Target, NrdH-redoxin from Candidatus Diapherotrites archaeon: MGAIVYSIPNCAKCRAAKALLKRLGVEYEEFDVMADKEKAKEMVEKRRAVRTEDSKEVSLPVLDINGIIVEGFDRAKIEEAVKNTT

Starting binder, an 82-residue minibinder: DHPTRNEIRFLMKLYRVYESKDKEENLMRLKDEAGFKSKREMRAHMAMLYDKLKKAKREFGKYADFIEDLMIIIEVFRAKLQ

Computed backbone of the complex, before any changes:
């Protein structure tokens, strides 16, 4: 079981998240949400499912780590999600 | 509130940018064409439109899928403009 990374081109936080997943030994698929509307819709649906209430912040990447959704690059949350799926 | 006629026109242009091959270039062209002085100004305008679309989606179920597509496009482009 692995992870899904929803990203855009030229995104430093997206690169950082992928680098961390590689360091942690997690295989992932990556989808460019500027190029793939169906994946953009998928990403937005997953993001909305875990939000309670938020400011107008829009964060990329969105990570789905075996069902645990992490918005943006958050090292601690990513590591926790990986730990909970191993 | 619902989007005005001018706001709908802008949203349709944004939709066409998303469908284009040169999305990043065309997005910046739209920014200048619409008179935004900065990425931040355009991002703020799009956030306001997002709120209007969220409301409209609840009220106009027949168009909910199309409104959702616009909201998705706004989320993607706001992130790109950061």
């Amino acid at each position: 079981m692995g992870a899904i990374v929803y990203s855009i081109p030229n995104c430093a936080k997206c690169r950082a998240a992928k680098a961390l997943l590689k360091r942690l030994g997690v295989e992932y698929e990556e989808f460019d949400v500027m190029a793939d509307k169906e994946k953009a819709k998928e990403m937005v649906e997953k993001r909305r499912a875990v939000r309670t209430e938020d400011s107008k912040e829009v964060s990329l990447p969105v990570l789905d780590i075996n069902g645990i959704i992490v918005e943006g690059f958050d090292r601690a949350k990513i590591e926790e999600a990986v730990k909970n799926t191993t | 509130d619902h989007p005005t006629r001018n706001e709908i026109r802008f949203l349709m242009k944004l939709y066409r940018v998303y469908e284009s091959k040169d999305k990043e270039e065309n997005l910046m062209r739209l920014k200048d064409e619409a008179g935004f002085k900065s990425k931040r100004e355009m991002r703020a305008h799009m956030a306001m439109l997002y709120d209007k679309l969220k409301k409209a989606k609840r009220e106009f179920g027949k168009y909910a899928d199309f409104i959702e597509d616009l909201m998705i496009i706004i989320e993607v482009f706001r992130a790109k403009l950061q």

The site combines a target helix bearing Lys37, Val44, Arg47 and Arg48 with loops bearing Ile8, Val33, Met34, Lys56, Val58 and Leu60. The binder meets it mainly through helix 4, flanked by helices 1 to 3. All structures and binding effects here are computed rather than measured.

The first candidate, I72K with V76I, has sharply lower predicted affinity than the starting design and no reliable pose. Binder Ile72 originally rests on target Ala40, Lys41 and Val44, and Val76 on target Val33 and Met34. Added charge or bulk may disrupt this largely nonpolar contact.

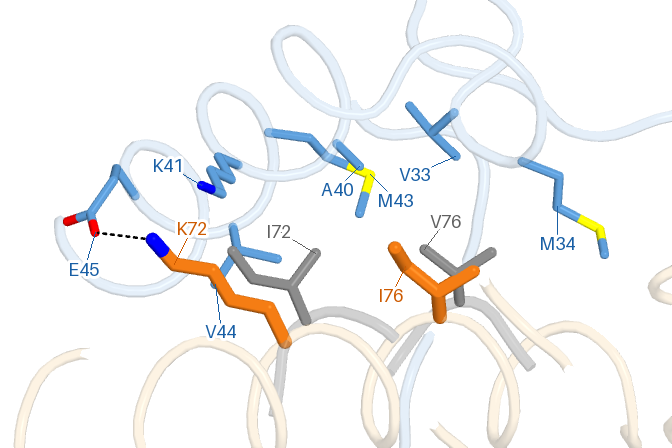
I72K and V76I near target Val33, Met34, Ala40, Lys41 and Val44, with old side chains gray, new ones orange and target residues blue. The close-ups each come from a single predicted structure, whose polar contacts are dashed; the discussion ignores those that don't recur across predictions.

The E75R, F77M candidate is predicted to bind worse than the starting design. Binder Arg75 trades glutamate's salt bridges with target Arg47 and Arg48 for one with Asp54 and a hydrogen bond to the Ser55 backbone, but sits near Arg48, which may repel it. Binder Met77 touches target Met34 as phenylalanine does.

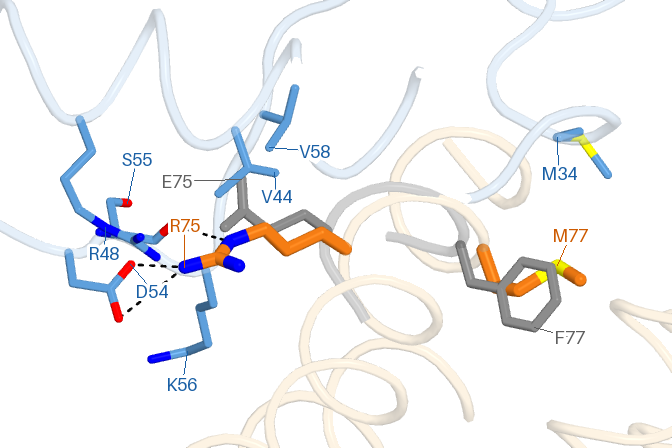
E75R and F77M beside target Met34, Arg48, Asp54 and Ser55.

For M71H with F77R, computed binding is far down, with no dependable placement. In the starting design, binder Met71 only grazes target Arg48, while Phe77 lies against target Met34, a nonpolar partner that probably suits arginine poorly.

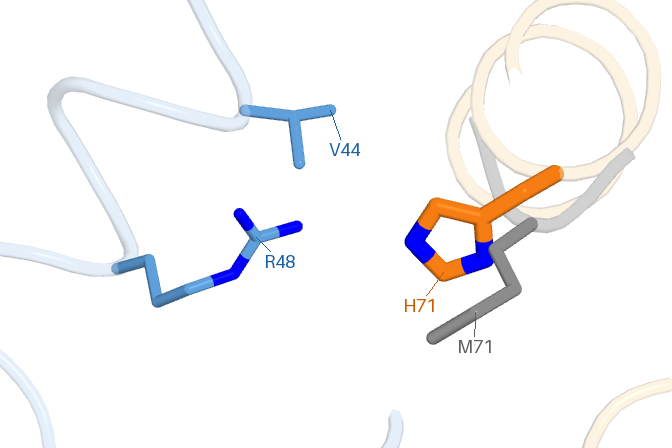
M71H near target Val44 and Arg48.

Combining Y18F, D69E and E75Q greatly increases predicted affinity, and this candidate becomes the current lead. Binder Phe18 loses tyrosine's hydrogen bond to the target Val33 backbone but stays against Met34 and Lys37. The longer binder Glu69 keeps the salt bridge to target Lys37 and adds packing. Neutral Gln75 gives up the target arginines, hydrogen-bonds to the Ser55 backbone and lies along Lys56 and Val58. Salt bridges also appear from binder Glu19 to target Lys37 and binder Arg43 to target Glu57. No single mutation can be credited.

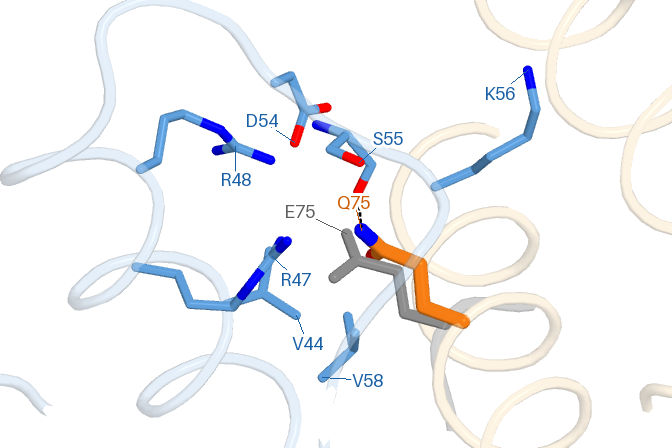
E75Q among target Arg47, Arg48, Ser55, Lys56 and Val58.

The Y50P, E68S candidate is expected to bind much worse than the current lead. Binder Tyr50's hydrogen bond to target Asp54 and packing on Lys56 disappear, as does binder Glu68's salt bridge to target Arg48. Neither replacement holds a contact, and proline may also distort helix 3.

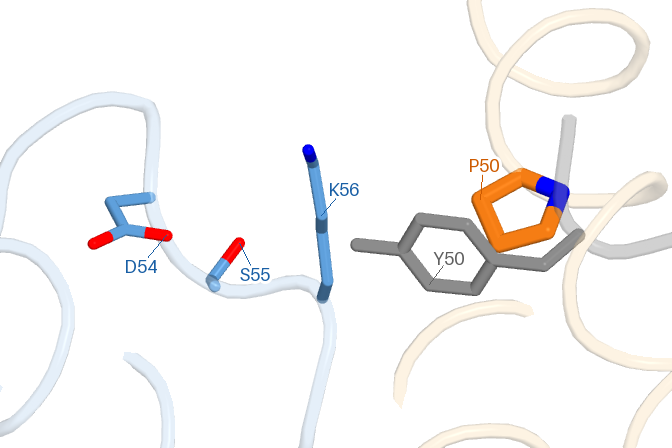
Y50P beside target Asp54, Ser55 and Lys56.

With E68Y and K80M, modelled binding is about flat, so neither is kept. Binder Tyr68 replaces the salt bridge with hydrogen bonds to target Glu45 and Arg48 and packing on Lys41 and Glu45. Binder Met80 loses lysine's hydrogen bond to the target Pro9 backbone but still touches Ile8 and Met34. Neither charge appears essential.

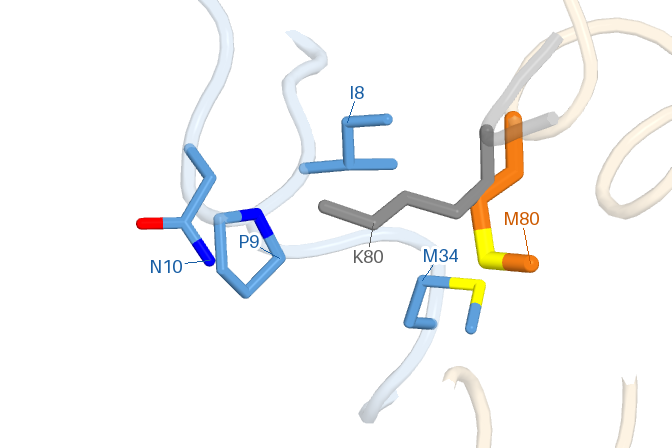
K80M near target Ile8, Pro9 and Met34.

K23V with A47G raises predicted affinity, and both are carried forward. Binder Val23 touches target Met34, as lysine does. Binder Gly47 exchanges alanine's packing on target Lys56 for a backbone hydrogen bond to it, and binder Arg78 now rests on that lysine too. Removing the methyl group may allow a closer approach.

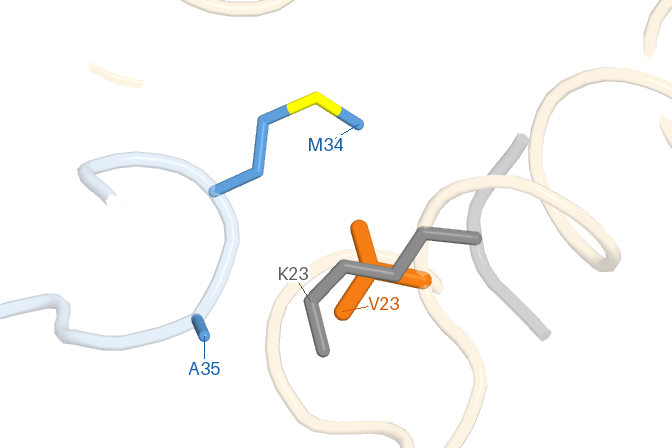
K23V beside target Met34 and Ala35.

According to the prediction, F18I with K54H binds far worse than the current lead. Binder Ile18 keeps target Met34 but loses Lys37, which the aromatic ring reaches. Binder His54 leans on target Asp54, which lysine only brushes, yet binder Gly47 loses its hydrogen bond. Either loss could contribute.

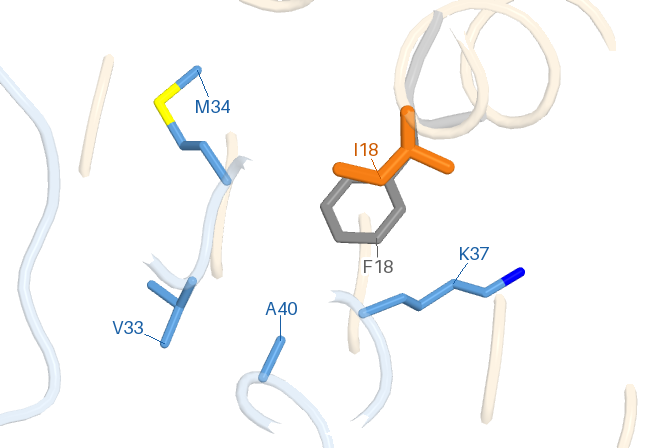
F18I near target Met34 and Lys37.

For Y15K, V23I and L27M, computed binding is down. Binder Tyr15's hydrogen bond to target Lys37 gives way to a probably unfavorable pairing of lysines. Binder Ile23 stays on target Met34 and Met27 newly skims it, but binder Phe77 comes away from it and the Gly47 hydrogen bond disappears.

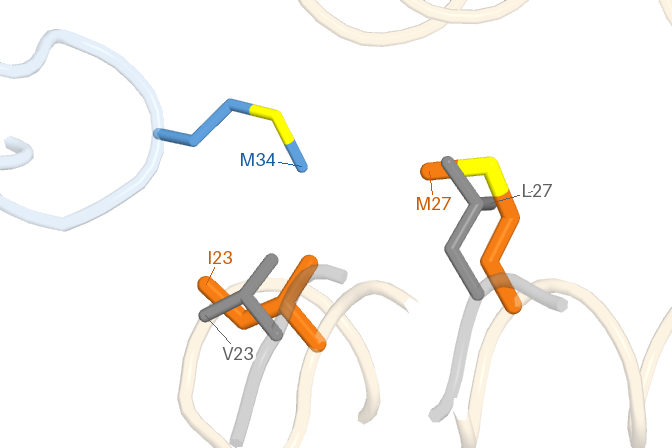
V23I and L27M beside target Met34.

The V23K, F36L candidate has higher predicted affinity and becomes the current lead. The restored binder Lys23 touches target Met34 as valine does, and binder loop position 36 has no lasting target contact before or after. Binder Glu69 regains packing on target Lys37, but the contacts do not clearly explain the gain.

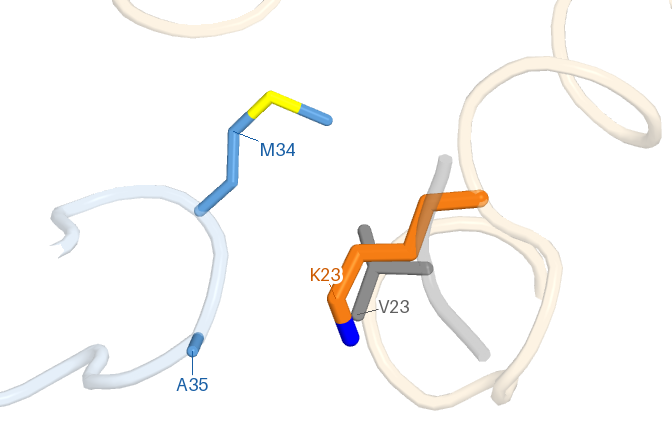
V23K beside target Met34 and Ala35.

F18Y with I72T is predicted to bind much like the current lead and is not adopted. Binder Tyr18 keeps the ring's packing and adds hydrogen bonds to the target backbone at Val33 and Lys37. The smaller binder Thr72 retains target Ala40 and Val44 but loses Lys41. Both mutations may be tolerated, or their effects may cancel.

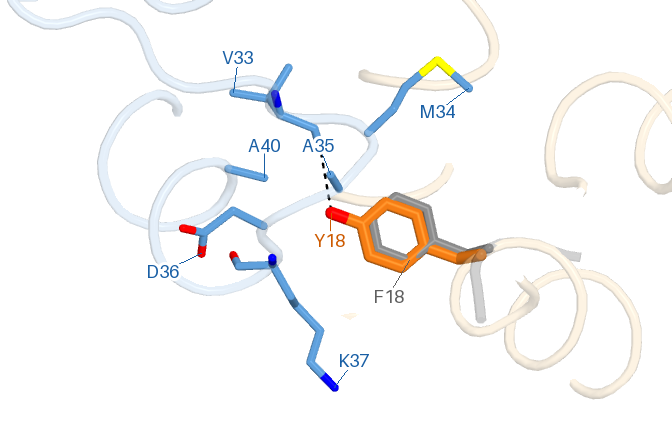
F18Y near target Val33, Met34 and Lys37.

For F18W, G47L and Q75M, modelled binding is steeply down. Binder Trp18 extends its packing to target Ala40, while binder Tyr15 loses its bond to target Lys37. Binder Leu47 presses on target Lys56 in place of glycine's hydrogen bond. Binder Met75 touches target Val44 and Val58 but loses Lys56 and the Ser55 hydrogen bond. Nonpolar bulk seems a poor substitute for these polar links.

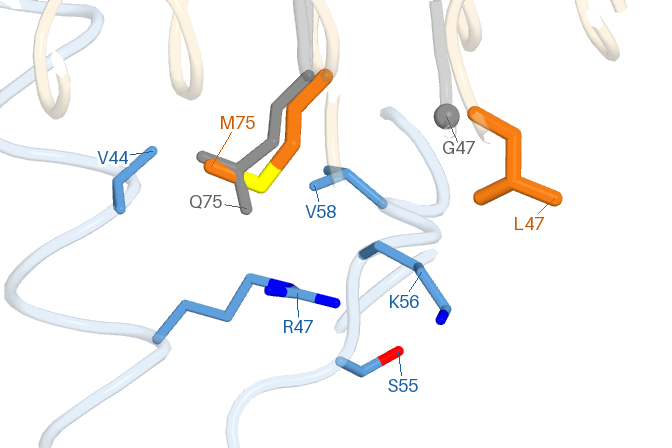
Q75M and G47L among target Val44, Ser55, Lys56 and Val58.

V76M with F77L greatly decreases predicted affinity and leaves the pose uncertain. In the current lead, binder Val76 and Phe77 both meet target Met34, with Val76 also on Val33. Both replacements are hydrophobic, which suggests that shape matters here.

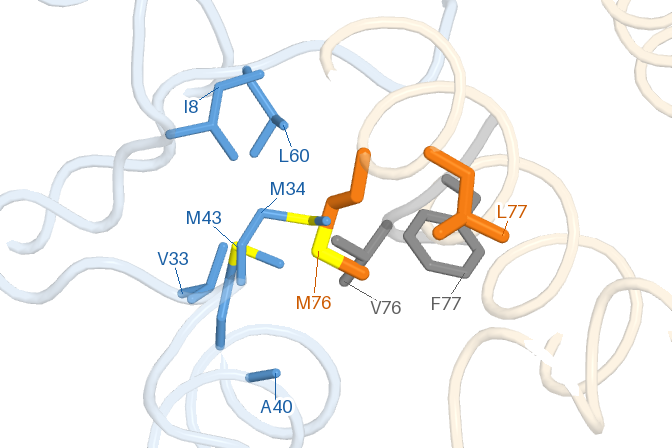
V76M and F77L near target Val33 and Met34.

The G47D, I72S, V76W candidate is expected to bind far worse than the current lead and finds no convincing pose. Aspartate adds a side chain where binder Gly47 approaches target Lys56, serine offers little surface to target Ala40 and Val44, and tryptophan probably crowds target Val33 and Met34.

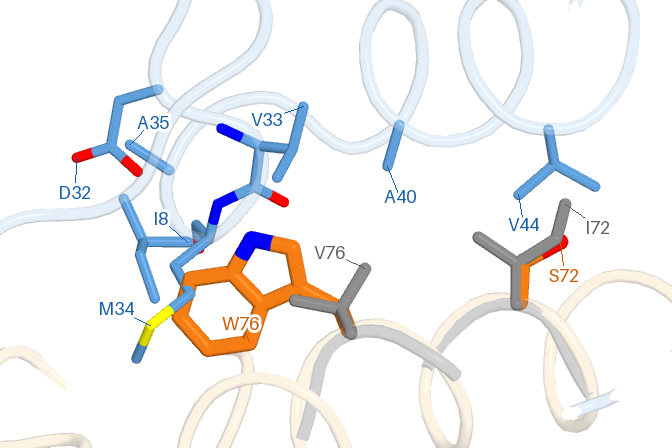
I72S and V76W, laid onto the earlier design's pose, near target Val33, Met34, Ala40 and Val44.

With R43E, E68I and A79F, computed binding is far down and the placement unreliable. Binder Glu43 would face target Glu57 with like charge instead of a salt bridge, and Ile68 cannot pair with target Arg48 as glutamate does. Phenylalanine may be too large where binder Ala79 meets target Leu60.

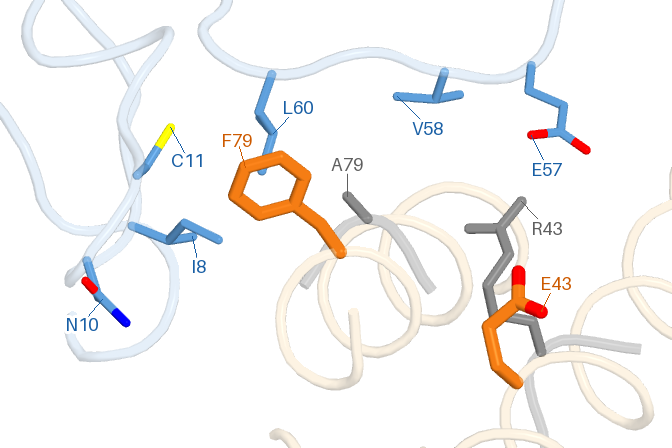
A79F and R43E near target Glu57, Val58 and Leu60.

K54N, Q75F and A79I together lower predicted affinity substantially. Binder Asn54, like lysine, hardly reaches target Asp54. Binder Phe75 adds packing on target Val44 and Ser55 but loses the hydrogen bond, and Ile79 touches target Val58 as well as Leu60. Binder Glu19, Gly47 and Lys80 lose contacts with target Lys37, Lys56 and Ile8, respectively, suggesting that the added bulk shifts the binder.

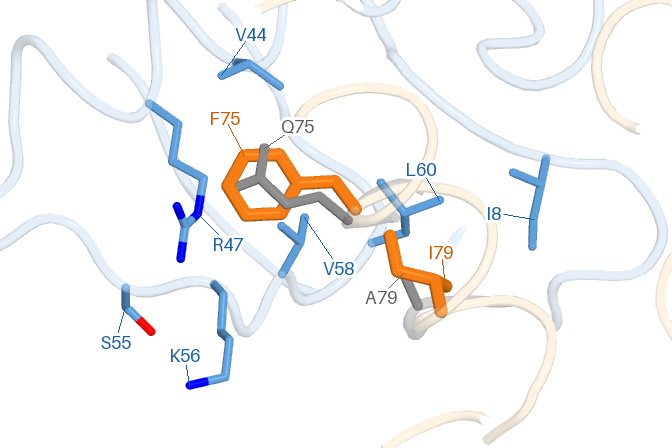
Q75F and A79I among target Val44, Ser55, Val58 and Leu60.

The E68K, Q75T candidate is predicted to bind worse than the current lead. Binder Lys68 forfeits the salt bridge to target Arg48 and finds no stable partner. Binder Thr75 keeps only target Val58, apparently too short to reach Ser55 and Lys56, and the Gly47 hydrogen bond is lost.

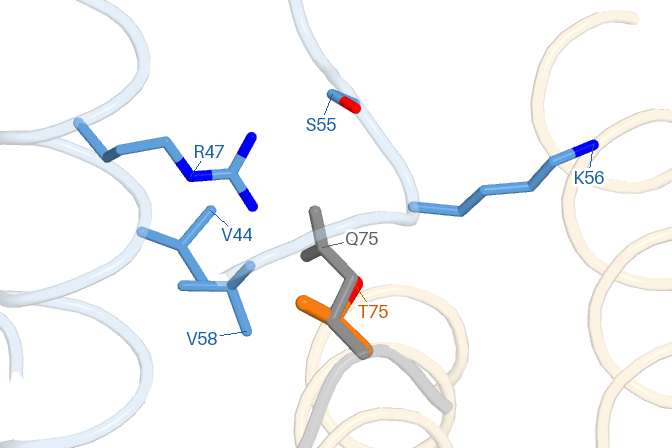
Q75T near target Ser55, Lys56 and Val58.

The best design overall carries Y18F, F36L, A47G, D69E and E75Q, with a confidently modelled interface and much higher predicted affinity than the start.

Final binder: DHPTRNEIRFLMKLYRVFESKDKEENLMRLKDEAGLKSKREMRAHMGMLYDKLKKAKREFGKYADFIEELMIIIQVFRAKLQ

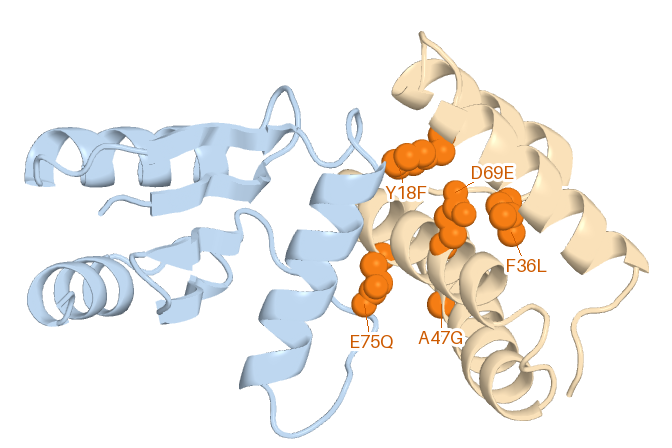
The final complex, with the target pale blue, the binder pale orange and side chains that differ from the start as orange spheres.

Because mutations always come in groups, preferences at single positions are inferences. The predictions favor a close nonpolar fit along binder helix 4: isoleucine or possibly threonine at 72 against target Ala40 and Val44, Val76 and Phe77 against target Met34, and small Ala79 against target Leu60. Around target Lys37 they favor phenylalanine or tyrosine at binder position 18, with Tyr15, Glu19 and Glu69 as polar partners. Along the target loop from Asp54 to Val58 they favor binder Gln75, Gly47 and Tyr50 for hydrogen bonding, and Arg43 opposite target Glu57. Binder position 68 accepts glutamate or tyrosine facing target Arg48, and position 80 accepts lysine or methionine. The predictions disfavor larger side chains at binder positions 76 and 79, proline in helix 3, new positive charge near target Lys37 or Arg48, and hydrophobic bulk in place of the hydrogen bonds to target Ser55 and Lys56.